A phenylalanine on a helix of Cysteine-rich protein 1, from Nematoda, lay at the heart of the target site, with both chains of an antibody Fv gathered around it. All structures, and all judgments of whether a replacement strengthened, weakened or preserved binding, came from computation rather than measurement.

Target sequence: MPNCPKCNKPVYFAERKVSMGKDWHASCLRCFNEPCGKVLTPGGHSEHNGLPYCNLCYRALFGPKGYGHGGTESHTFHGGKTG

Starting Fv: VH: QVQLPESGPRLVKPSETLSLTCSVSGESKSIASYWWTWIRQHPGKGLEWIGNIYGVNITEYSPSLKTRLTISIDTSKNQFYLRLNSATAADTAVYYCARIGPIDEDSPLYSLVMDVWGQGTTVTVSS VL: DIVMTQSPLSLPVTPGEPASISCRSSQSLVSTDGNNLLDWYLQKPGQSPQLLIYLASIRFSGVPDRFSGSGSGTYFTLKISRVEAEDVGVYYCMQGHELPLTFGQGTKVEIK

Here is the predicted structure of the unmutated complex.
Amino acid sequence: MPNCPKCNKPVYFAERKVSMGKDWHASCLRCFNEPCGKVLTPGGHSEHNGLPYCNLCYRALFGPKGYGHGGTESHTFHGGKTG
Amino acid sequence: QVQLPESGPRLVKPSETLSLTCSVSGESKSIASYWWTWIRQHPGKGLEWIGNIYGVNITEYSPSLKTRLTISIDTSKNQFYLRLNSATAADTAVYYCARIGPIDEDSPLYSLVMDVWGQGTTVTVSS
Amino acid sequence: DIVMTQSPLSLPVTPGEPASISCRSSQSLVSTDGNNLLDWYLQKPGQSPQLLIYLASIRFSGVPDRFSGSGSGTYFTLKISRVEAEDVGVYYCMQGHELPLTFGQGTKVEIK
């Protein structure tokens, strides 16, 4: 089985979440904004530079008025199929 | 309620292709956001996993069937398909489709389980 | 492939009595997160299978509490505390640990 991007340990079938083209442990697919750490659902989160973020943290950090964003919107909704 | 009727020819001649459709109704999310599976049950026997599909192109096949097997999905029609080439009498079975849905998605008890099943369709491979 | 072996294969029961079915896997079913990736299904006569138990011990929504699952690693048990007439059918364990997904042979529970 493929290894989880967060912990580099095997992901067995029934424990997996598929997001960003990778297999994650359900407990490892979390918002990478450290104070948040919210467990994410495939298809219900954002991505920045290959890392998953919940939508609220993504907008706060990387949205048009976000801390790490110079006014240019650059986000992609990831996880399962959008809408 | 989510329902998964299977459909297709009930009689298939040897060497021909066994083709089945699972029609998904009652699902509020895109069907590409779930795993879908085919299971079969030979007469008087137990359950055998055939294969899975997730999204439009992530497929997983039983090694015993892999060389003859194609599973595909059409999200615009809410259908996914089983195609098994070069049918033999050994392919005679009741075929089920099922959803492999996540449960307890925000919890340490998260699991992928076959939580919704179709009613099954009998396919006989005979000359 | 992980081989799943059930015992017994046939289980005649008297209504109101307990029943116990075992399932043994050829390899550990423990995940990286410490869960046992073992599910139980019931196929009632003339019906499709239905999920009873997942993660070895968690009852699926709507499953009566007379059903309980236990075990870990390679040995698992399904128990019915008081069998009822509607509990007849074939019980299957299934491992969700590795592909190919594999089922036990089934245990046919009948009223005697």

H: and L: mark the binder's heavy and light chains, and target residues have no prefix. Numbering is sequential along each chain. Each variant was built on and compared with the reference, the best design so far, initially the starting Fv.

## Variant 1: H:Tyr54

Carrying H:Tyr54Ile, the binder was predicted to bind far worse than the reference. The CDR-H2 tyrosine had rested against Val18, on a target strand, and with isoleucine the complex could not be modelled reliably. Isoleucine is hydrophobic but shorter and branched, so hydrophobicity alone seemed insufficient here.

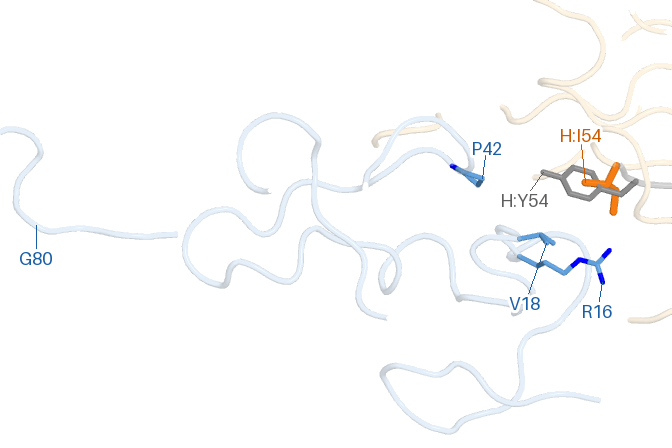
H:Tyr54Ile near Arg16, Val18 and Pro42, with the old side chain gray, the new one orange and target residues blue. Here and below, any dashes link polar atoms that lie close in one sampled model; the text goes by what most predictions agree on, which may be fewer bonds.

## Variant 2: H:Tyr54 and H:Ser111

The variant with H:Tyr54Phe and H:Ser111Glu probably bound much less strongly, according to the prediction. No dependable pose emerged. Phenylalanine kept the ring that had met Val18 but lacked the hydroxyl, while glutamate put a charge where the CDR-H3 serine had grazed Ala14, next to the acidic Glu15. Either change could have been responsible.

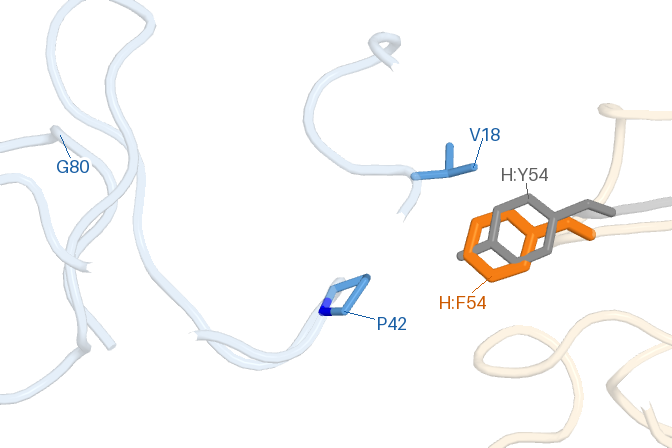
H:Tyr54Phe with Val18, Pro42 and Gly80.

## Variant 3: H:Asn52, L:Ser31 and L:Gly96

Next to the reference, the variant with H:Asn52Asp, L:Ser31Asn and L:Gly96Asn was computed to bind far worse. Its placement was uncertain. Previously H:Asn52 had brushed Phe13, L:Ser31 had hydrogen-bonded to Glu15, and L:Gly96 had shared a backbone hydrogen bond with Ala14. Such a close approach may have left no room for a side chain at L:96, though that replacement was not isolated.

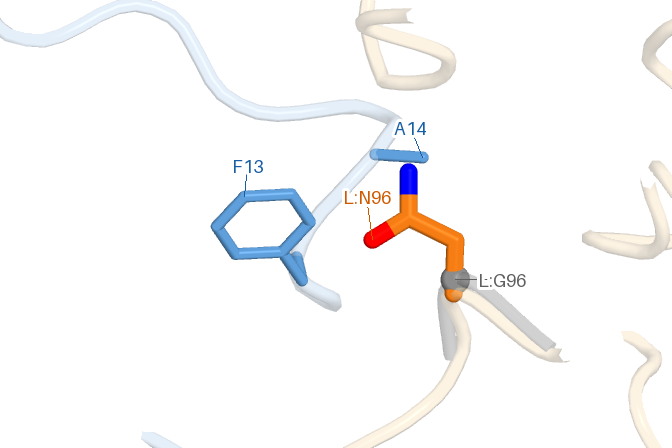
L:Gly96Asn beside Phe13 and Ala14, overlaid on the reference pose.

## Variant 4: H:Ser30 and L:His97

With H:Ser30Lys and L:His97Glu, predicted binding fell far below the reference. H:Ser30 had made no lasting contact, whereas L:His97 in CDR-L3 had lain against Tyr12 and bonded backbone to backbone with Phe13. A carboxylate is plausibly a poorer partner for Tyr12 than a ring, but there was no trustworthy pose to confirm this or to clear the lysine.

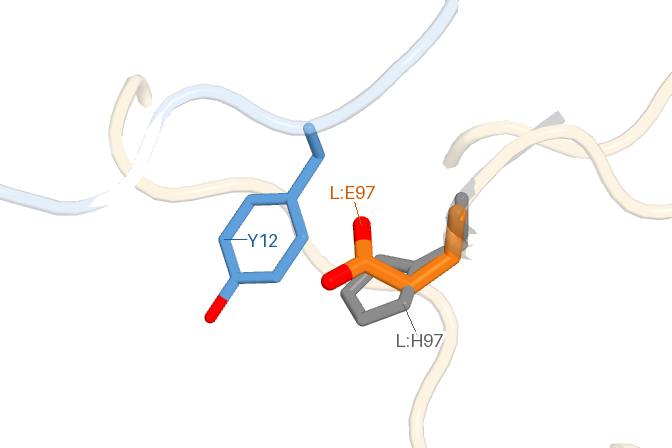
L:His97Glu beside Tyr12, overlaid on the reference pose.

## Variant 5: H:Ile58 and H:Gly101

The variant with H:Ile58Tyr and H:Gly101Ser was predicted to bind more strongly. Where the CDR-H2 isoleucine had only skimmed Val18, tyrosine packed against Val18 and Asp23 and hydrogen-bonded to the latter. A ring with a polar tip suited this mixed surface. L:Thr32 also gained a hydrogen bond to His25. H:Ser101, like the glycine, made no steady contact, but an indirect contribution remained possible. Both replacements were carried forward.

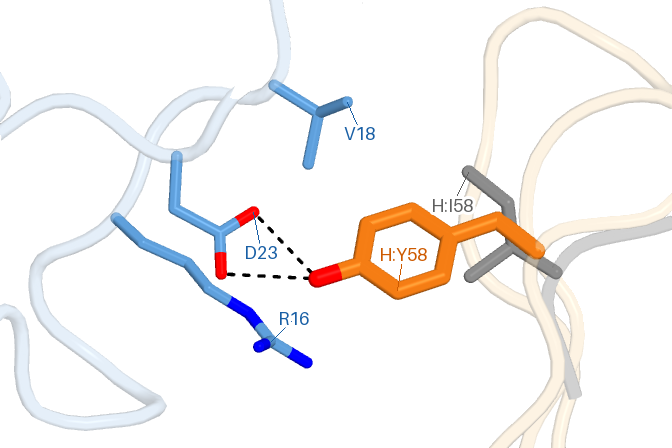
H:Ile58Tyr with Arg16, Val18 and Asp23.

## Variant 6: H:Leu112, L:Asp33 and L:Leu99

Against the new reference, the combination of H:Leu112Tyr, L:Asp33Trp and L:Leu99Met was modelled as binding far worse. H:Leu112 had fitted against Phe13 and Ala14, with a backbone bond to Ala14. L:Asp33 had hydrogen-bonded to Ser27, and L:Leu99 had touched Phe13. The bulky new rings may have crowded the interface, although no reliable structure was obtained.

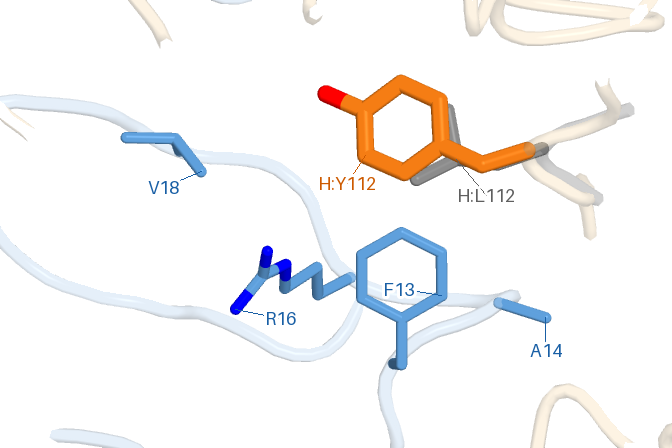
H:Leu112Tyr with Phe13, Ala14, Arg16 and Val18.

## Variant 7: H:Asn52, H:Glu60 and H:Tyr110

Carrying H:Asn52Tyr, H:Glu60Arg and H:Tyr110Leu, the binder was expected to bind far worse than the reference. It could not be placed with confidence. H:Tyr110 in CDR-H3 had spread across Glu15, Arg16, Lys17 and Ala26 and hydrogen-bonded to the Arg16 backbone, a role leucine was unlikely to fill. Arginine turned the H:Glu60 salt bridge with Arg16 into a potential repulsion, and H:Tyr52 added bulk near Phe13.

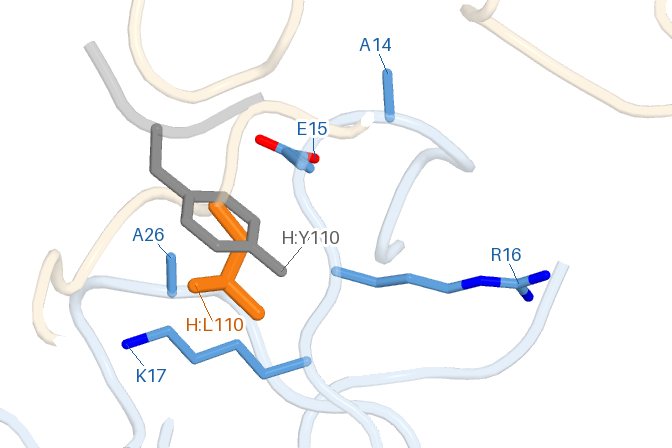
H:Tyr110Leu with Glu15, Arg16, Lys17 and Ala26, overlaid on the reference pose.

## Variant 8: H:Glu60, H:Glu105 and H:Tyr110

The variant with H:Glu60Gln, H:Glu105His and H:Tyr110Ile was computed to bind much less strongly. Its pose was unresolved. It gave up the charge facing Arg16, the broad ring at H:110, and a glutamate that had touched Thr41 and made a backbone hydrogen bond to Lys17. Their shares in the loss could not be separated.

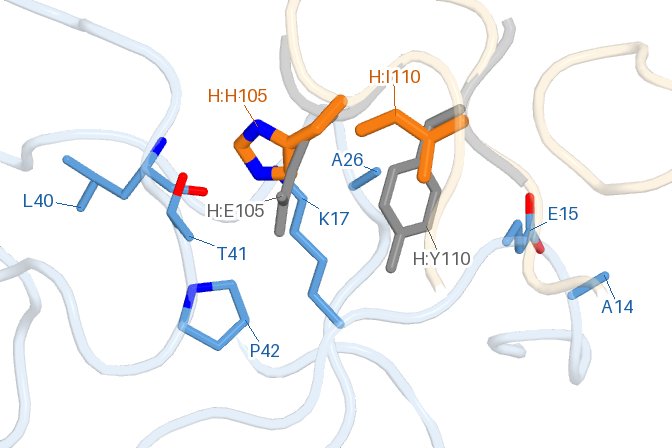
H:Tyr110Ile and H:Glu105His with Glu15, Lys17, Ala26 and Thr41, overlaid on the reference pose.

## Variant 9: H:Tyr110, H:Ser111 and L:Ser31

Next to the reference, the variant with H:Tyr110Ile, H:Ser111Thr and L:Ser31Gln bound far worse in the prediction. No convincing complex formed, even with H:Glu60 intact. Besides the missing ring, threonine added a methyl group near Ala14, and glutamine may have been too long to reproduce the serine's hydrogen bond to Glu15.

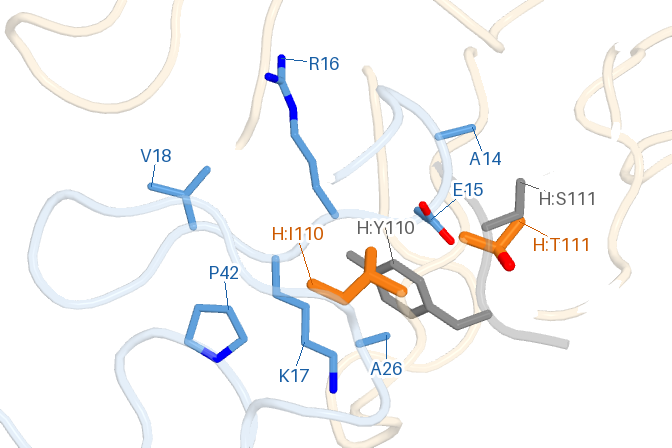
H:Tyr110Ile and H:Ser111Thr with Ala14, Glu15, Arg16 and Lys17, overlaid on the reference pose.

## Variant 10: H:Tyr54 and H:Leu112

With H:Tyr54Arg and H:Leu112Pro, the binder's modelled affinity was far below the reference's. Its position on the target was again uncertain. Arginine brought charge to a nonpolar contact with Val18. Proline, which lacks an amide hydrogen and constrains the backbone, may have disturbed both the bond to Ala14 and the packing around Phe13.

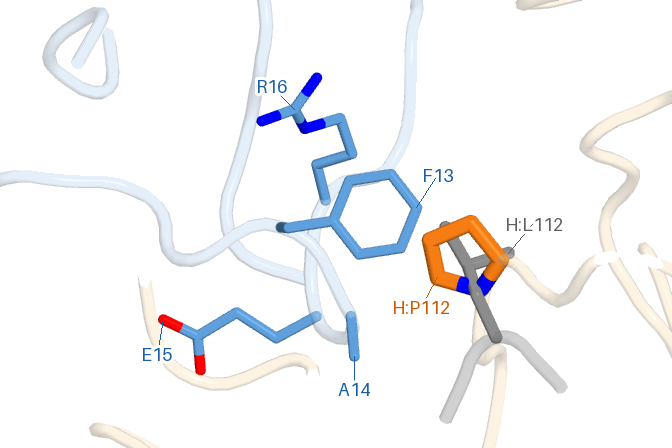
H:Leu112Pro with Phe13, Ala14, Glu15 and Arg16.

## Variant 11: H:Tyr54, H:Tyr110 and L:Ser31

The variant with H:Tyr54Leu, H:Tyr110Asn and L:Ser31Ala was predicted to bind much less strongly. Leucine still met Val18, but asparagine only grazed the surface H:Tyr110 had covered and lacked its bond to Arg16. Alanine lost the serine's bond to Glu15. The hydrogen bonds from H:Tyr58 to Asp23 and from L:Asp33 to Ser27 also disappeared, suggesting a wider loosening.

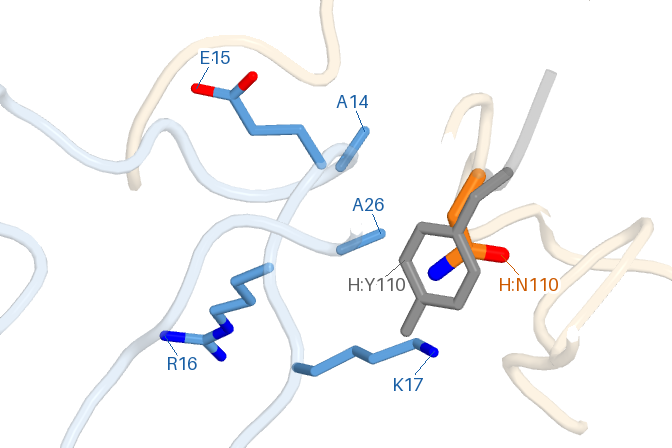
H:Tyr110Asn with Ala14, Glu15, Arg16, Lys17 and Ala26.

## Variant 12: L:Leu37

Compared with the reference, the L:Leu37Trp variant was computed to bind far worse. The CDR-L1 leucine had sat against Ala14, which both binder chains held through backbone bonds. Tryptophan gave no credible pose, perhaps because its fused rings were too wide for that space.

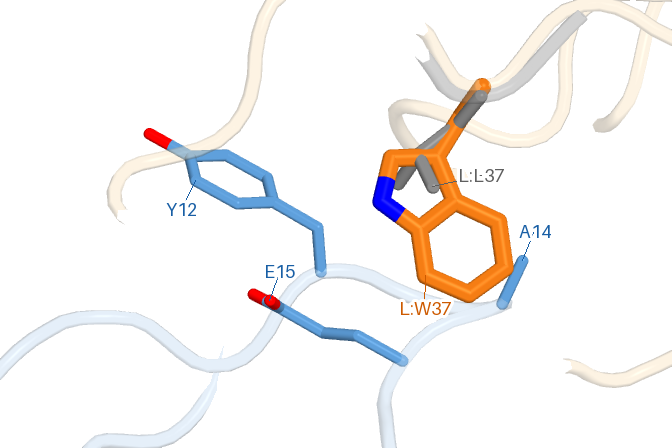
L:Leu37Trp with Tyr12, Ala14 and Glu15, overlaid on the reference pose.

## Variant 13: L:Asp33, L:Leu37 and L:His97

Carrying L:Asp33Asn, L:Leu37Tyr and L:His97Phe, the binder was predicted to bind better than the reference. Asparagine gave up the bond to Ser27 but removed a negative charge beside Glu15, probably easing repulsion. Tyrosine, narrower than tryptophan, kept the Ala14 contact and reached Glu15. Phenylalanine preserved the Tyr12 packing and the backbone bond to Phe13. The gain belonged to the set, and came despite L:Thr32 losing its Lys9 contact and its hydrogen bonds to Pro10 and His25. All three replacements were kept.

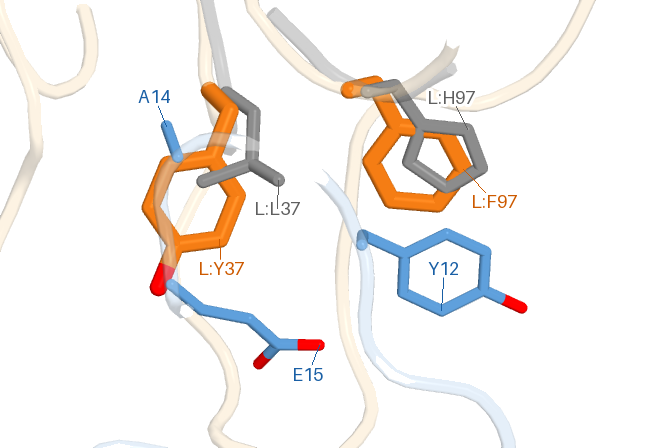
L:His97Phe and L:Leu37Tyr with Tyr12, Ala14 and Glu15.

## Variant 14: H:Tyr110 and L:Phe97

The variant with H:Tyr110Ile and L:Phe97Tyr was expected to bind much less strongly than the updated reference. It yielded no reliable pose. The ring facing Tyr12 merely gained a hydroxyl, so losing the ring across Glu15 to Lys17 seemed the likelier cause, though H:Tyr110 had never been replaced alone.

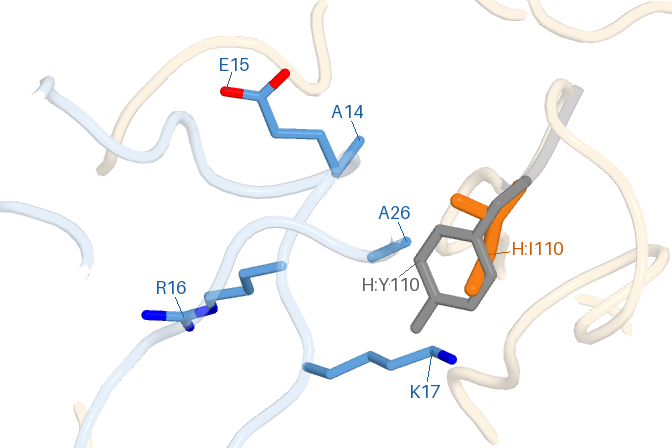
H:Tyr110Ile with Ala14, Glu15, Arg16, Lys17 and Ala26.

## Variant 15: L:Leu99

Next to the reference, the L:Leu99Phe variant was modelled as binding better. Like the CDR-L3 leucine, phenylalanine lay against Phe13, and H:Trp35 now met Phe13 instead of Arg16. This aromatic cluster apparently outweighed the loss of the H:Glu60 salt bridge to Arg16 and the H:Glu105 contact with Thr41. The replacement was kept.

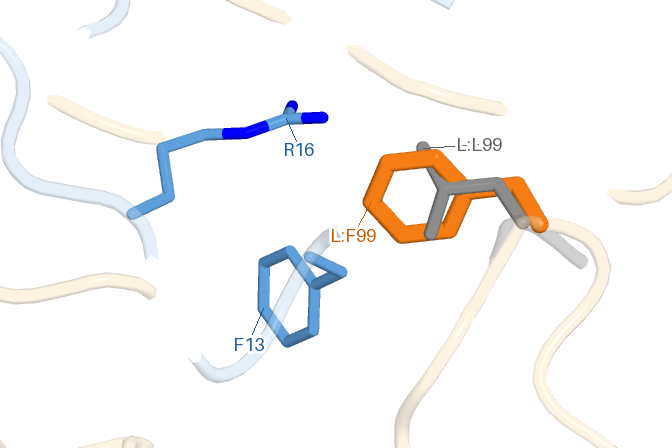
L:Leu99Phe with Phe13 and Arg16.

## The resulting design

Variant 15 was the best overall, with predicted binding far better than the start. It carried H:Ile58Tyr, H:Gly101Ser, L:Asp33Asn, L:Leu37Tyr, L:His97Phe and L:Leu99Phe. In its confidently modelled interface, H:Tyr58 also hydrogen-bonded to Arg16, and L:Asn33 to Glu15.

Final Fv: VH: QVQLPESGPRLVKPSETLSLTCSVSGESKSIASYWWTWIRQHPGKGLEWIGNIYGVNYTEYSPSLKTRLTISIDTSKNQFYLRLNSATAADTAVYYCARISPIDEDSPLYSLVMDVWGQGTTVTVSS VL: DIVMTQSPLSLPVTPGEPASISCRSSQSLVSTNGNNYLDWYLQKPGQSPQLLIYLASIRFSGVPDRFSGSGSGTYFTLKISRVEAEDVGVYYCMQGFEFPLTFGQGTKVEIK

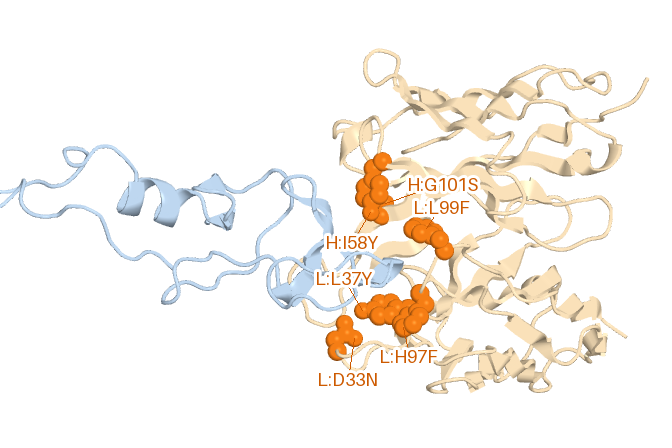
The final complex, with the target pale blue, the binder pale orange and side chains that differ from the start as orange spheres.

## What the target wanted

The predictions favored a hydrophobic enclosure for Phe13, built from H:Trp35, H:Ile100, H:Leu112, L:Phe99 and L:Leu101, with L:Phe97 against neighboring Tyr12. H:Leu112, L:Gly96 and L:Phe97 held the target's backbone. Glu15 was best served by neutral polar partners at L:31 and L:33 and a tyrosine at L:37. Along the strands, the preferred side chains were tyrosines: H:54 on Val18, H:58 reaching Asp23, and H:110 across Glu15 to Lys17.

The clearest things to avoid, each tested alone, were isoleucine at H:54 and tryptophan at L:37. Combined replacements also argued, less directly, against shrinking H:Tyr110, altering L:Ser31, L:Gly96 or H:Leu112, and placing negative charge near Glu15 or Tyr12. The salt bridge to Arg16 appeared dispensable once aromatic rings surrounded Phe13.